Minibinder variants against a Pseudomonas LuxR-type HTH protein

The target was a Pseudomonas protein containing a LuxR-type helix-turn-helix (HTH) domain. Its binding site was a largely helical surface, where alanines, valines and a tryptophan lay among charged side chains and loop backbone.

Target sequence: MKSQEANLKRNKDQGVFAAPGWRGIYGQGLTRRGVQCVVLAATGKSGKQIARELGISPGTVSSRMADARLHLKASNRTELVAKAVAAGIIYASEAEPCA

Starting minibinder, 86 residues: MTREERELLKKALPSHEKVGEALAKDILERLRRRGIKPTPEVIRRVSRRMFEKAARWMKGLSPERKERVMILLLDLFRALRRLAKQ

Co-folded model of the target and the binder:
Amino acid sequence: MKSQEANLKRNKDQGVFAAPGWRGIYGQGLTRRGVQCVVLAATGKSGKQIARELGISPGTVSSRMADARLHLKASNRTELVAKAVAAGIIYASEAEPCA
Amino acid sequence: MTREERELLKKALPSHEKVGEALAKDILERLRRRGIKPTPEVIRRVSRRMFEKAARWMKGLSPERKERVMILLLDLFRALRRLAKQ
């Protein structure tokens, strides 16, 4: 049990979620789950694809996206992505994603 | 497109183009569901409204962050024009 908590803490300290061509930085105004959903949405994935990748339901993805929109005061997906870029939460990267 | 906008697009990464295309597809699907034909005039109006709204909330951003948002929006507008022809 203690080893799992240490591993989770270490993952939090890494601070980055990586996807092909894009990265998201944790701790910059969105929750970890919000960052993951927004990065994947920015790469063109549907809610169903995001759900599959994250191992959650499409309804949960919809809820996480709505929460992210409220947090960044965005009316729609386009504004959400634009404001996440503006805030430095997500950015384009040509580096290969970390495993 | 102005000269300044062309210079900004030269900084775009392939990843920006991919995101711009995905967002453009989402916008076109919303227009389609509303029964709105994506004519050049409609695309110009949608793009202008998005830019004007973004310009208002960008006023407080550093020049670097404004640049990042502008590159994203320009890629999006280019993708909108291209995809609307299909």

All structures and binding effects here were computed, and confirming them would take experiments. In the starting model, the binder's second helix and the loop before it met target Trp22, Ala92 and Glu94, while its third and fourth helices lay against the target helix bearing Glu79, Ala82 and Ala86. Each step made one swap in the parent, meaning the best design up to that point.

1. With tryptophan in place of Ser15, the binder ended up weaker in predicted binding. In the second helix, serine had packed against target Gly21 and Trp22 and made hydrogen bonds with both and with Glu94. Tryptophan still touched Gly21 and Glu94 but traded those bonds for one to the backbone of target Ser93, and binder Leu23 lost contact with target Arg77. The large ring seemed a poor substitute for a compact polar network.

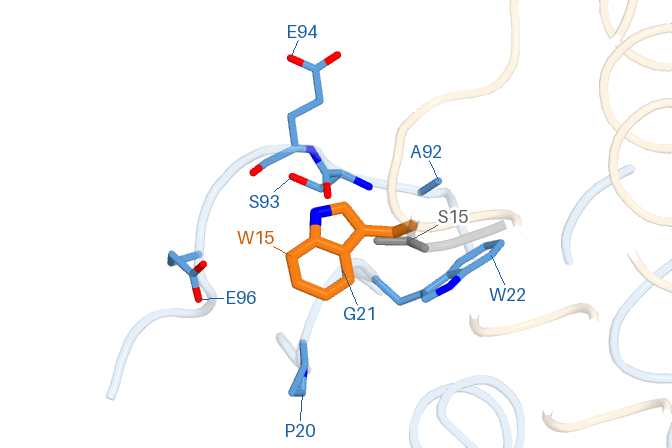
Tryptophan (orange) in place of binder Ser15 (gray), with target residues including Gly21, Trp22, Ser93 and Glu94 in blue. In every panel, a dashed line is a polar contact in that particular model; some don't hold up in repeat predictions, and the text doesn't count them.

2. In the variant with phenylalanine in place of Trp57, predicted binding was far weaker than in the parent. From the third helix, tryptophan had covered target Ala82, Lys83 and Ala86 and donated a hydrogen bond to Glu79. The variant could not be placed reliably on the target. Phenylalanine is smaller and lacks the indole NH, and either difference could have mattered.

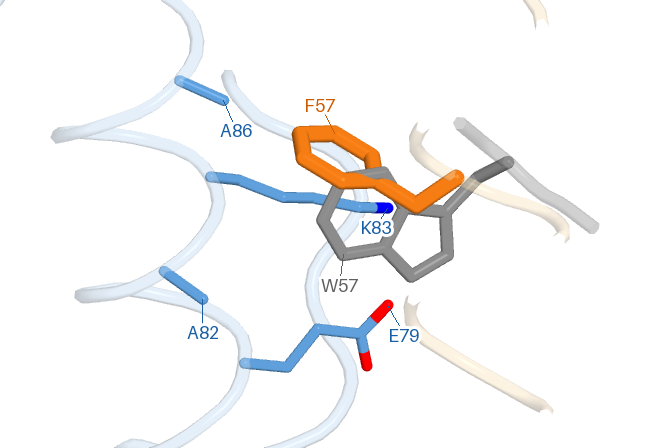
Phenylalanine in place of binder Trp57, beside target Glu79, Ala82, Lys83 and Ala86.

3. Built with phenylalanine in place of Arg68, the next variant was predicted to be a much weaker binder. The arginine, in the fourth helix, had only grazed target Val85, so there was little direct contact to lose. No dependable bound arrangement emerged. Possibly a rigid ring was hard to accommodate where a flexible arginine could bend toward solvent.

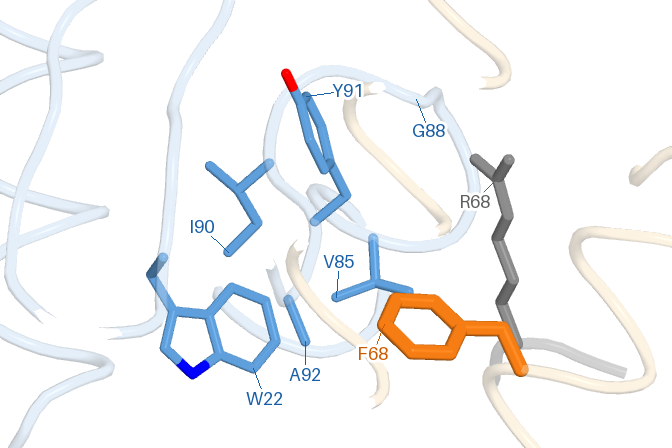
Phenylalanine in place of binder Arg68, overlaid on the parent's pose near target Trp22, Val85 and Gly88.

4. Putting arginine in place of Trp57 left the binder with far lower predicted affinity. In principle arginine could have paired with target Glu79, the tryptophan's hydrogen-bond partner, but the variant's position on the target was uncertain. Offering a donor was apparently not enough without a broad ring to lie over target Ala82, Lys83 and Ala86.

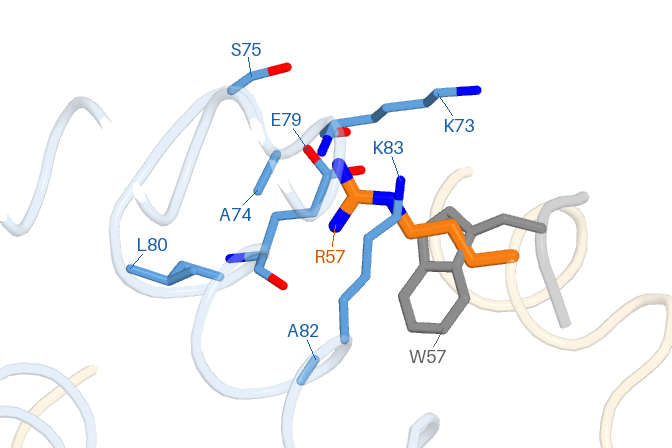
Arginine in place of binder Trp57, overlaid on the parent's pose near target Glu79, Ala82 and Lys83.

5. With isoleucine in place of Arg68, the modelled hold on the target was much weaker than the parent's. A hydrophobic side chain might have seemed a good partner for target Val85, which arginine had brushed, yet no trustworthy complex resulted. Together with phenylalanine, this suggested that stiff, nonpolar bulk was unwelcome here, whether aromatic or branched.

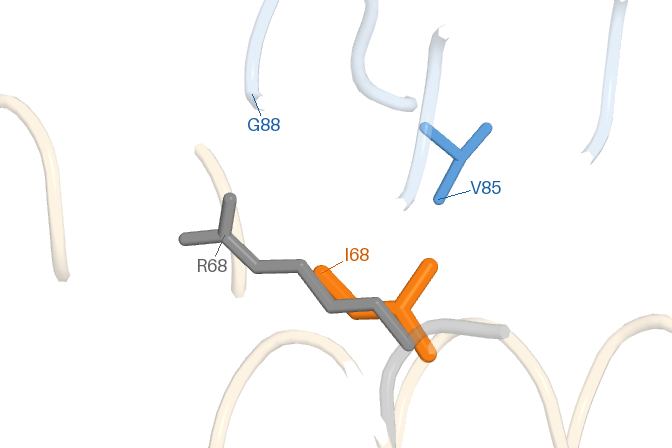
Isoleucine in place of binder Arg68, overlaid on the parent's pose beside target Val85 and Gly88.

6. The variant made with asparagine in place of Asp26 was computed to be by far the weaker binder. Aspartate, in the second helix, had made only marginal contact with target Arg77, and the variant had no well-defined placement. Because asparagine keeps the size but drops the negative charge, attraction to Arg77 may have counted for more than the slight contact implied.

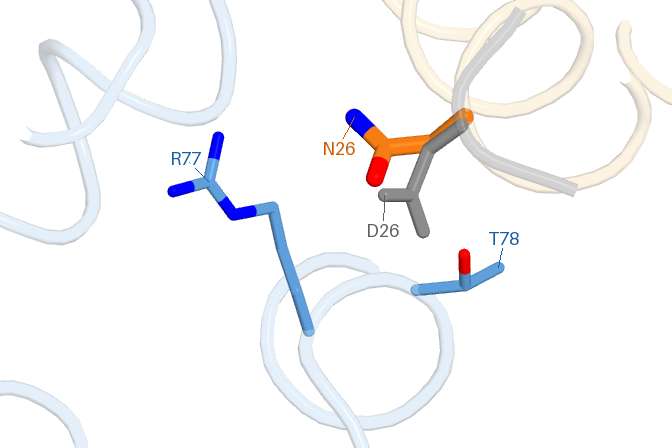
Asparagine in place of binder Asp26, near target Arg77 and Thr78.

7. Given leucine in place of Ser15, the binder came out far weaker in the prediction. Its docking was too uncertain to show what became of the hydrogen bonds to target Gly21, Trp22 and Glu94. Like tryptophan, leucine added bulk and removed the hydroxyl, which pointed to a need for a small polar residue here.

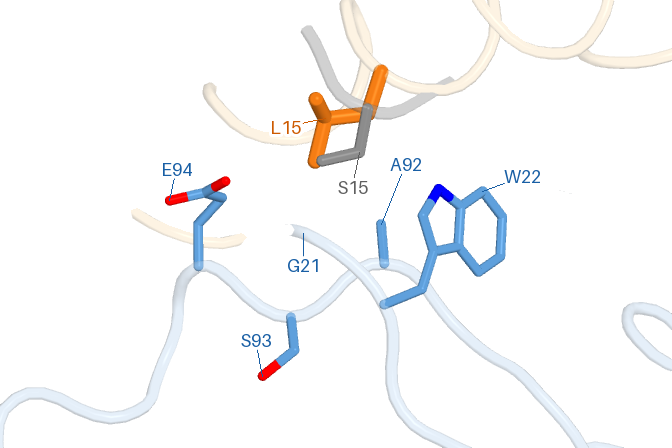
Leucine in place of binder Ser15, with target Gly21, Trp22 and Glu94.

8. In the variant carrying tryptophan in place of Leu13, binding was expected to be far weaker than in the parent. Leucine had rested against target Ala92 and Glu94 from the loop leading into the second helix. The variant gave no reliable binding geometry. The indole may have been too large for a spot so close to binder Ser15 and its hydrogen bonds.

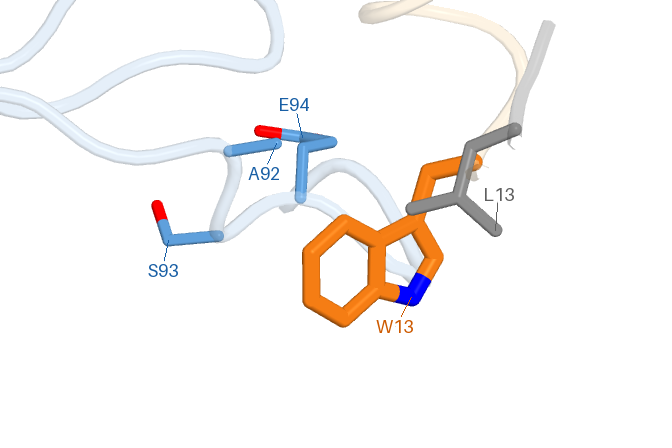
Tryptophan in place of binder Leu13, beside target Ala92, Ser93 and Glu94.

9. A variant with leucine in place of Ile27 was predicted to be neither stronger nor weaker. Isoleucine, in the second helix, had just reached target Thr78, while leucine made no consistent target contact. That fringe contact evidently contributed little, and the two similar hydrophobic side chains served about equally. The swap was not kept.

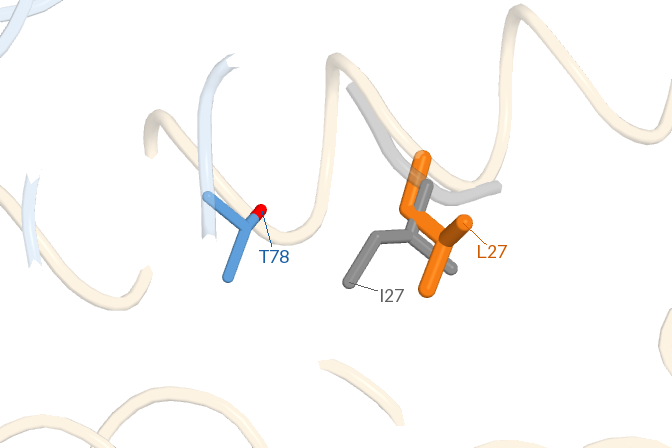
Leucine in place of binder Ile27, near target Thr78.

10. With phenylalanine in place of Val19, the binder ended up with much weaker predicted binding. Valine had sat on the second helix's contact face, against target Trp22 and Ala42. Although an aromatic ring can stack with tryptophan, no convincing complex was obtained. The likeliest reading was that the ring needed more room than this closely packed position offered.

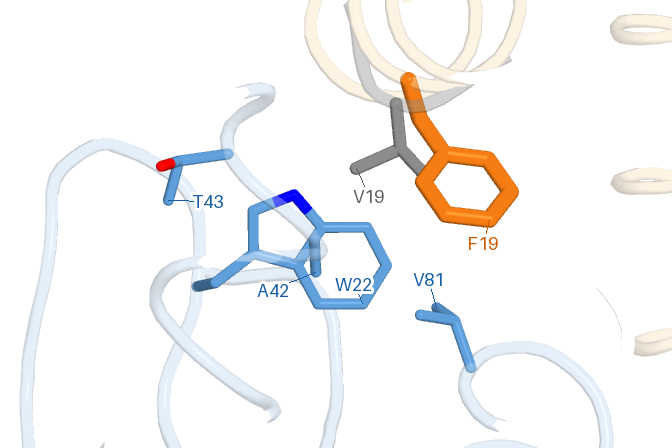
Phenylalanine in place of binder Val19, among target Trp22, Ala42, Thr43 and Val81.

11. For tryptophan in place of Arg68, the computed interaction with the target was far weaker than the parent's. Where arginine had lightly touched target Val85, the contacts of tryptophan could not be established. The result agreed with those for phenylalanine and isoleucine, and strengthened the inference that large hydrophobic groups did not suit this edge of the interface.

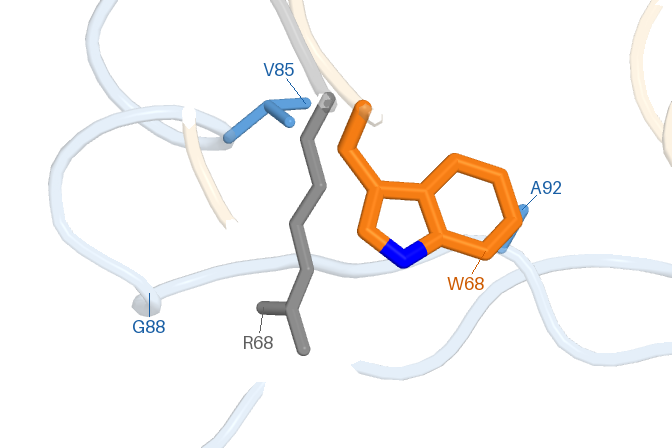
Tryptophan in place of binder Arg68, near target Val85, Gly88 and Ala92.

12. Built from the parent, the variant with glycine in place of Trp57 was a far weaker binder in the model, with no settled position on the target. The swap removed the whole side chain that had spanned target Glu79, Ala82, Lys83 and Ala86. Glycine also favors helices poorly, so it may have loosened the third helix.

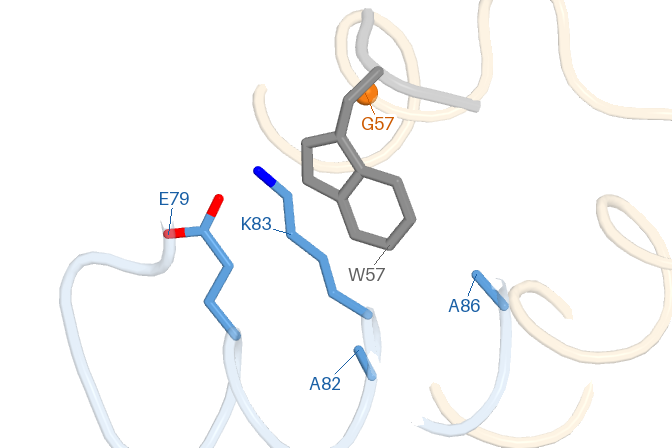
Glycine in place of binder Trp57, overlaid on the parent's pose by target Glu79, Ala82, Lys83 and Ala86.

13. Putting tyrosine in place of Trp57 made predicted binding much weaker. Tyrosine offered both an aromatic ring and a hydrogen-bond donor, but it too failed to give a credible bound model. The particular shape of the indole probably let it reach target Glu79 while covering Ala82 and Ala86, a geometry that a phenol would struggle to copy.

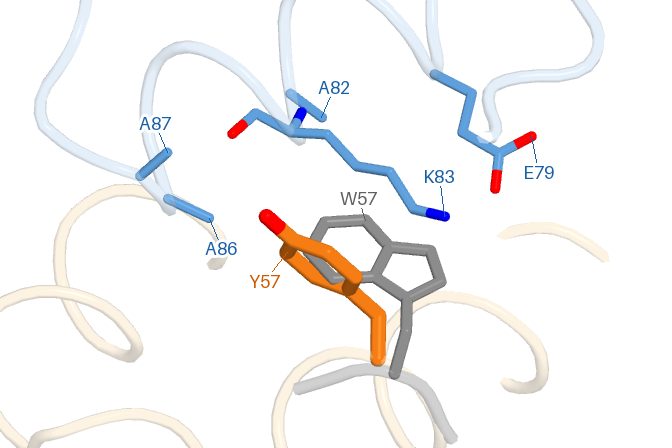
Tyrosine in place of binder Trp57, overlaid on the parent's pose by target Glu79, Ala82, Lys83 and Ala86.

14. In the variant with alanine in place of Met70, predicted affinity fell far below the parent's. Neither residue made a lasting target contact from this position in the fourth helix, so the contacts did not explain the loss. Methionine may have supported the binder's own fold.

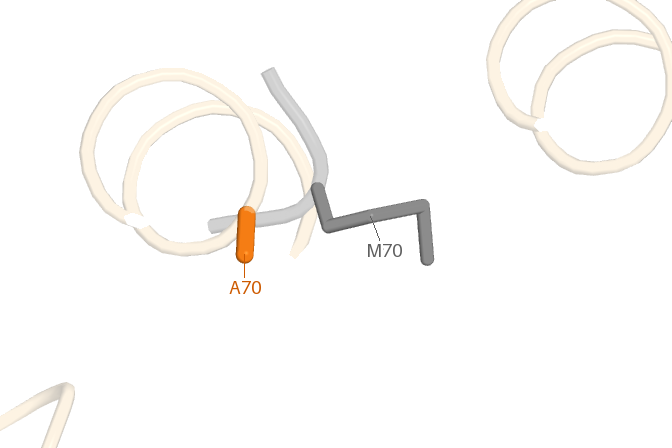
Alanine in place of binder Met70, with no target residue close enough to be drawn.

15. The variant built with alanine in place of Arg68 was predicted to be the stronger binder. Alanine skimmed target Val85 just as arginine had, while nearby binder Arg65 gained packing against target Gly88. A small, helix-favoring residue may have let the fourth helix settle against the target in a way the bulky replacements could not. This variant became the parent.

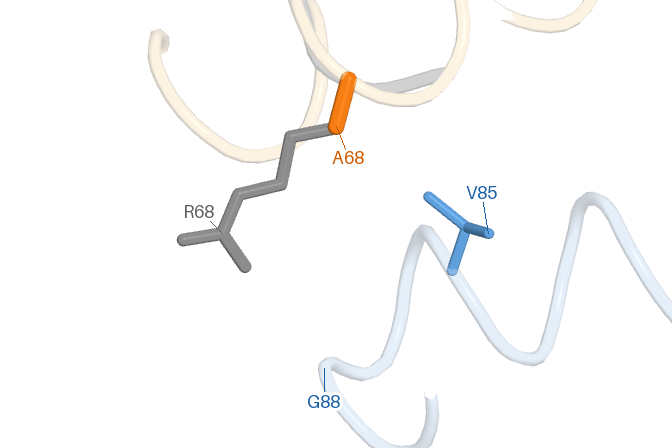
Alanine in place of binder Arg68, beside target Val85 and Gly88.

16. With alanine in place of Val19, the binder ended up stronger than its new parent in the prediction. Alanine kept the contact with target Trp22 and gave up the one with Ala42, while binder Ala22, a turn along the helix, gained packing against target Gly44. Trimming the side chain probably allowed a closer approach, consistent with the poor result for phenylalanine. The swap was carried forward alongside Ala68.

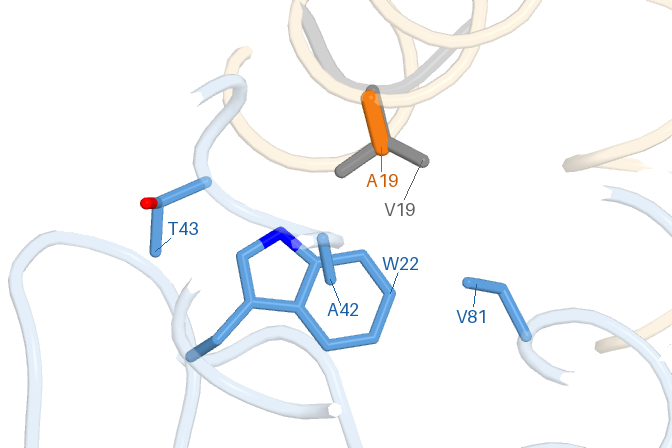
Alanine in place of binder Val19, among target Trp22, Ala42, Thr43 and Val81.

17. In the variant with isoleucine in place of Leu72, modelled binding was about as strong as in the parent. Leucine, in the fourth helix, had lain against target Val81 and Ala82, whereas isoleucine met target Trp22 instead. One hydrophobic contact seemed to make up for the other, and the parent kept its leucine.

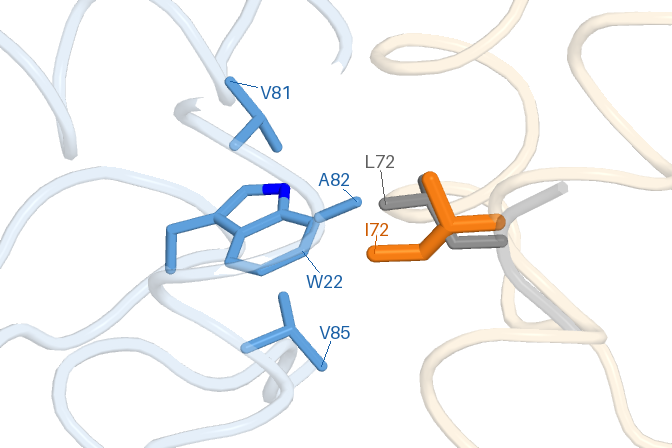
Isoleucine in place of binder Leu72, with target Trp22, Val81, Ala82 and Val85.

18. Made with glycine in place of Arg65, this variant was expected to bind far more weakly than the parent. From the fourth helix, arginine had packed against target Ala86 and Ala87 and hydrogen-bonded to their backbone. The variant could not be docked with any certainty. Losing that grip on the end of the target helix was a plausible cause, perhaps compounded by glycine's flexibility.

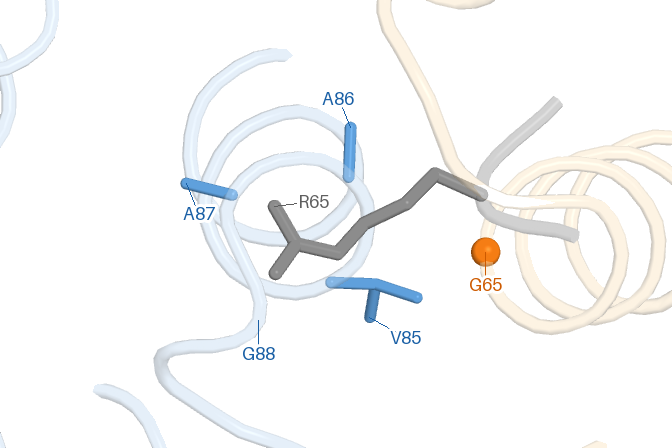
Glycine in place of binder Arg65, near target Val85, Ala86, Ala87 and Gly88.

The best design overall came from step 16, with alanine in place of both Val19 and Arg68. It was predicted to bind far better than the start, and its interface was modelled with confidence.

Final sequence: MTREERELLKKALPSHEKAGEALAKDILERLRRRGIKPTPEVIRRVSRRMFEKAARWMKGLSPERKEAVMILLLDLFRALRRLAKQ

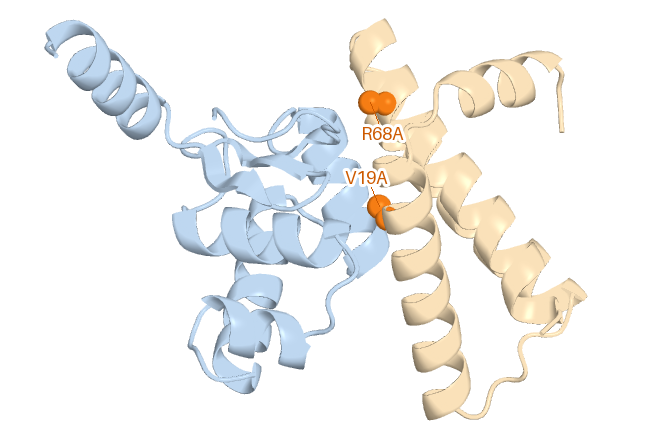
The whole final complex, with the target pale blue, the binder pale orange and the side chains that differ from the start as orange spheres.

The predictions favored a binder with three anchors that combined packing and hydrogen bonding: a small polar Ser15 against target Gly21, Trp22 and Glu94, the indole of Trp57 across target Glu79, Ala82, Lys83 and Ala86, and a long donor, Arg65, reaching the backbone of target Ala86 and Ala87. Every replacement tried at these positions lowered predicted binding, including other aromatics for Trp57. Binder Leu23, Leu61 and Val69 added hydrophobic packing and Lys53 formed a salt bridge with target Glu79, though none of these was varied.

Around the anchors, the predictions favored alanine at binder positions 19 and 68, and tolerated either leucine or isoleucine at 27 and 72. They argued against large hydrophobic replacements at 13, 15, 19 and 68, against neutralizing Asp26, and against shortening Met70, even though those last two had little or no target contact. In the models, this alanine-rich surface appeared to reward a close fit, with the anchors intact and small side chains beside them.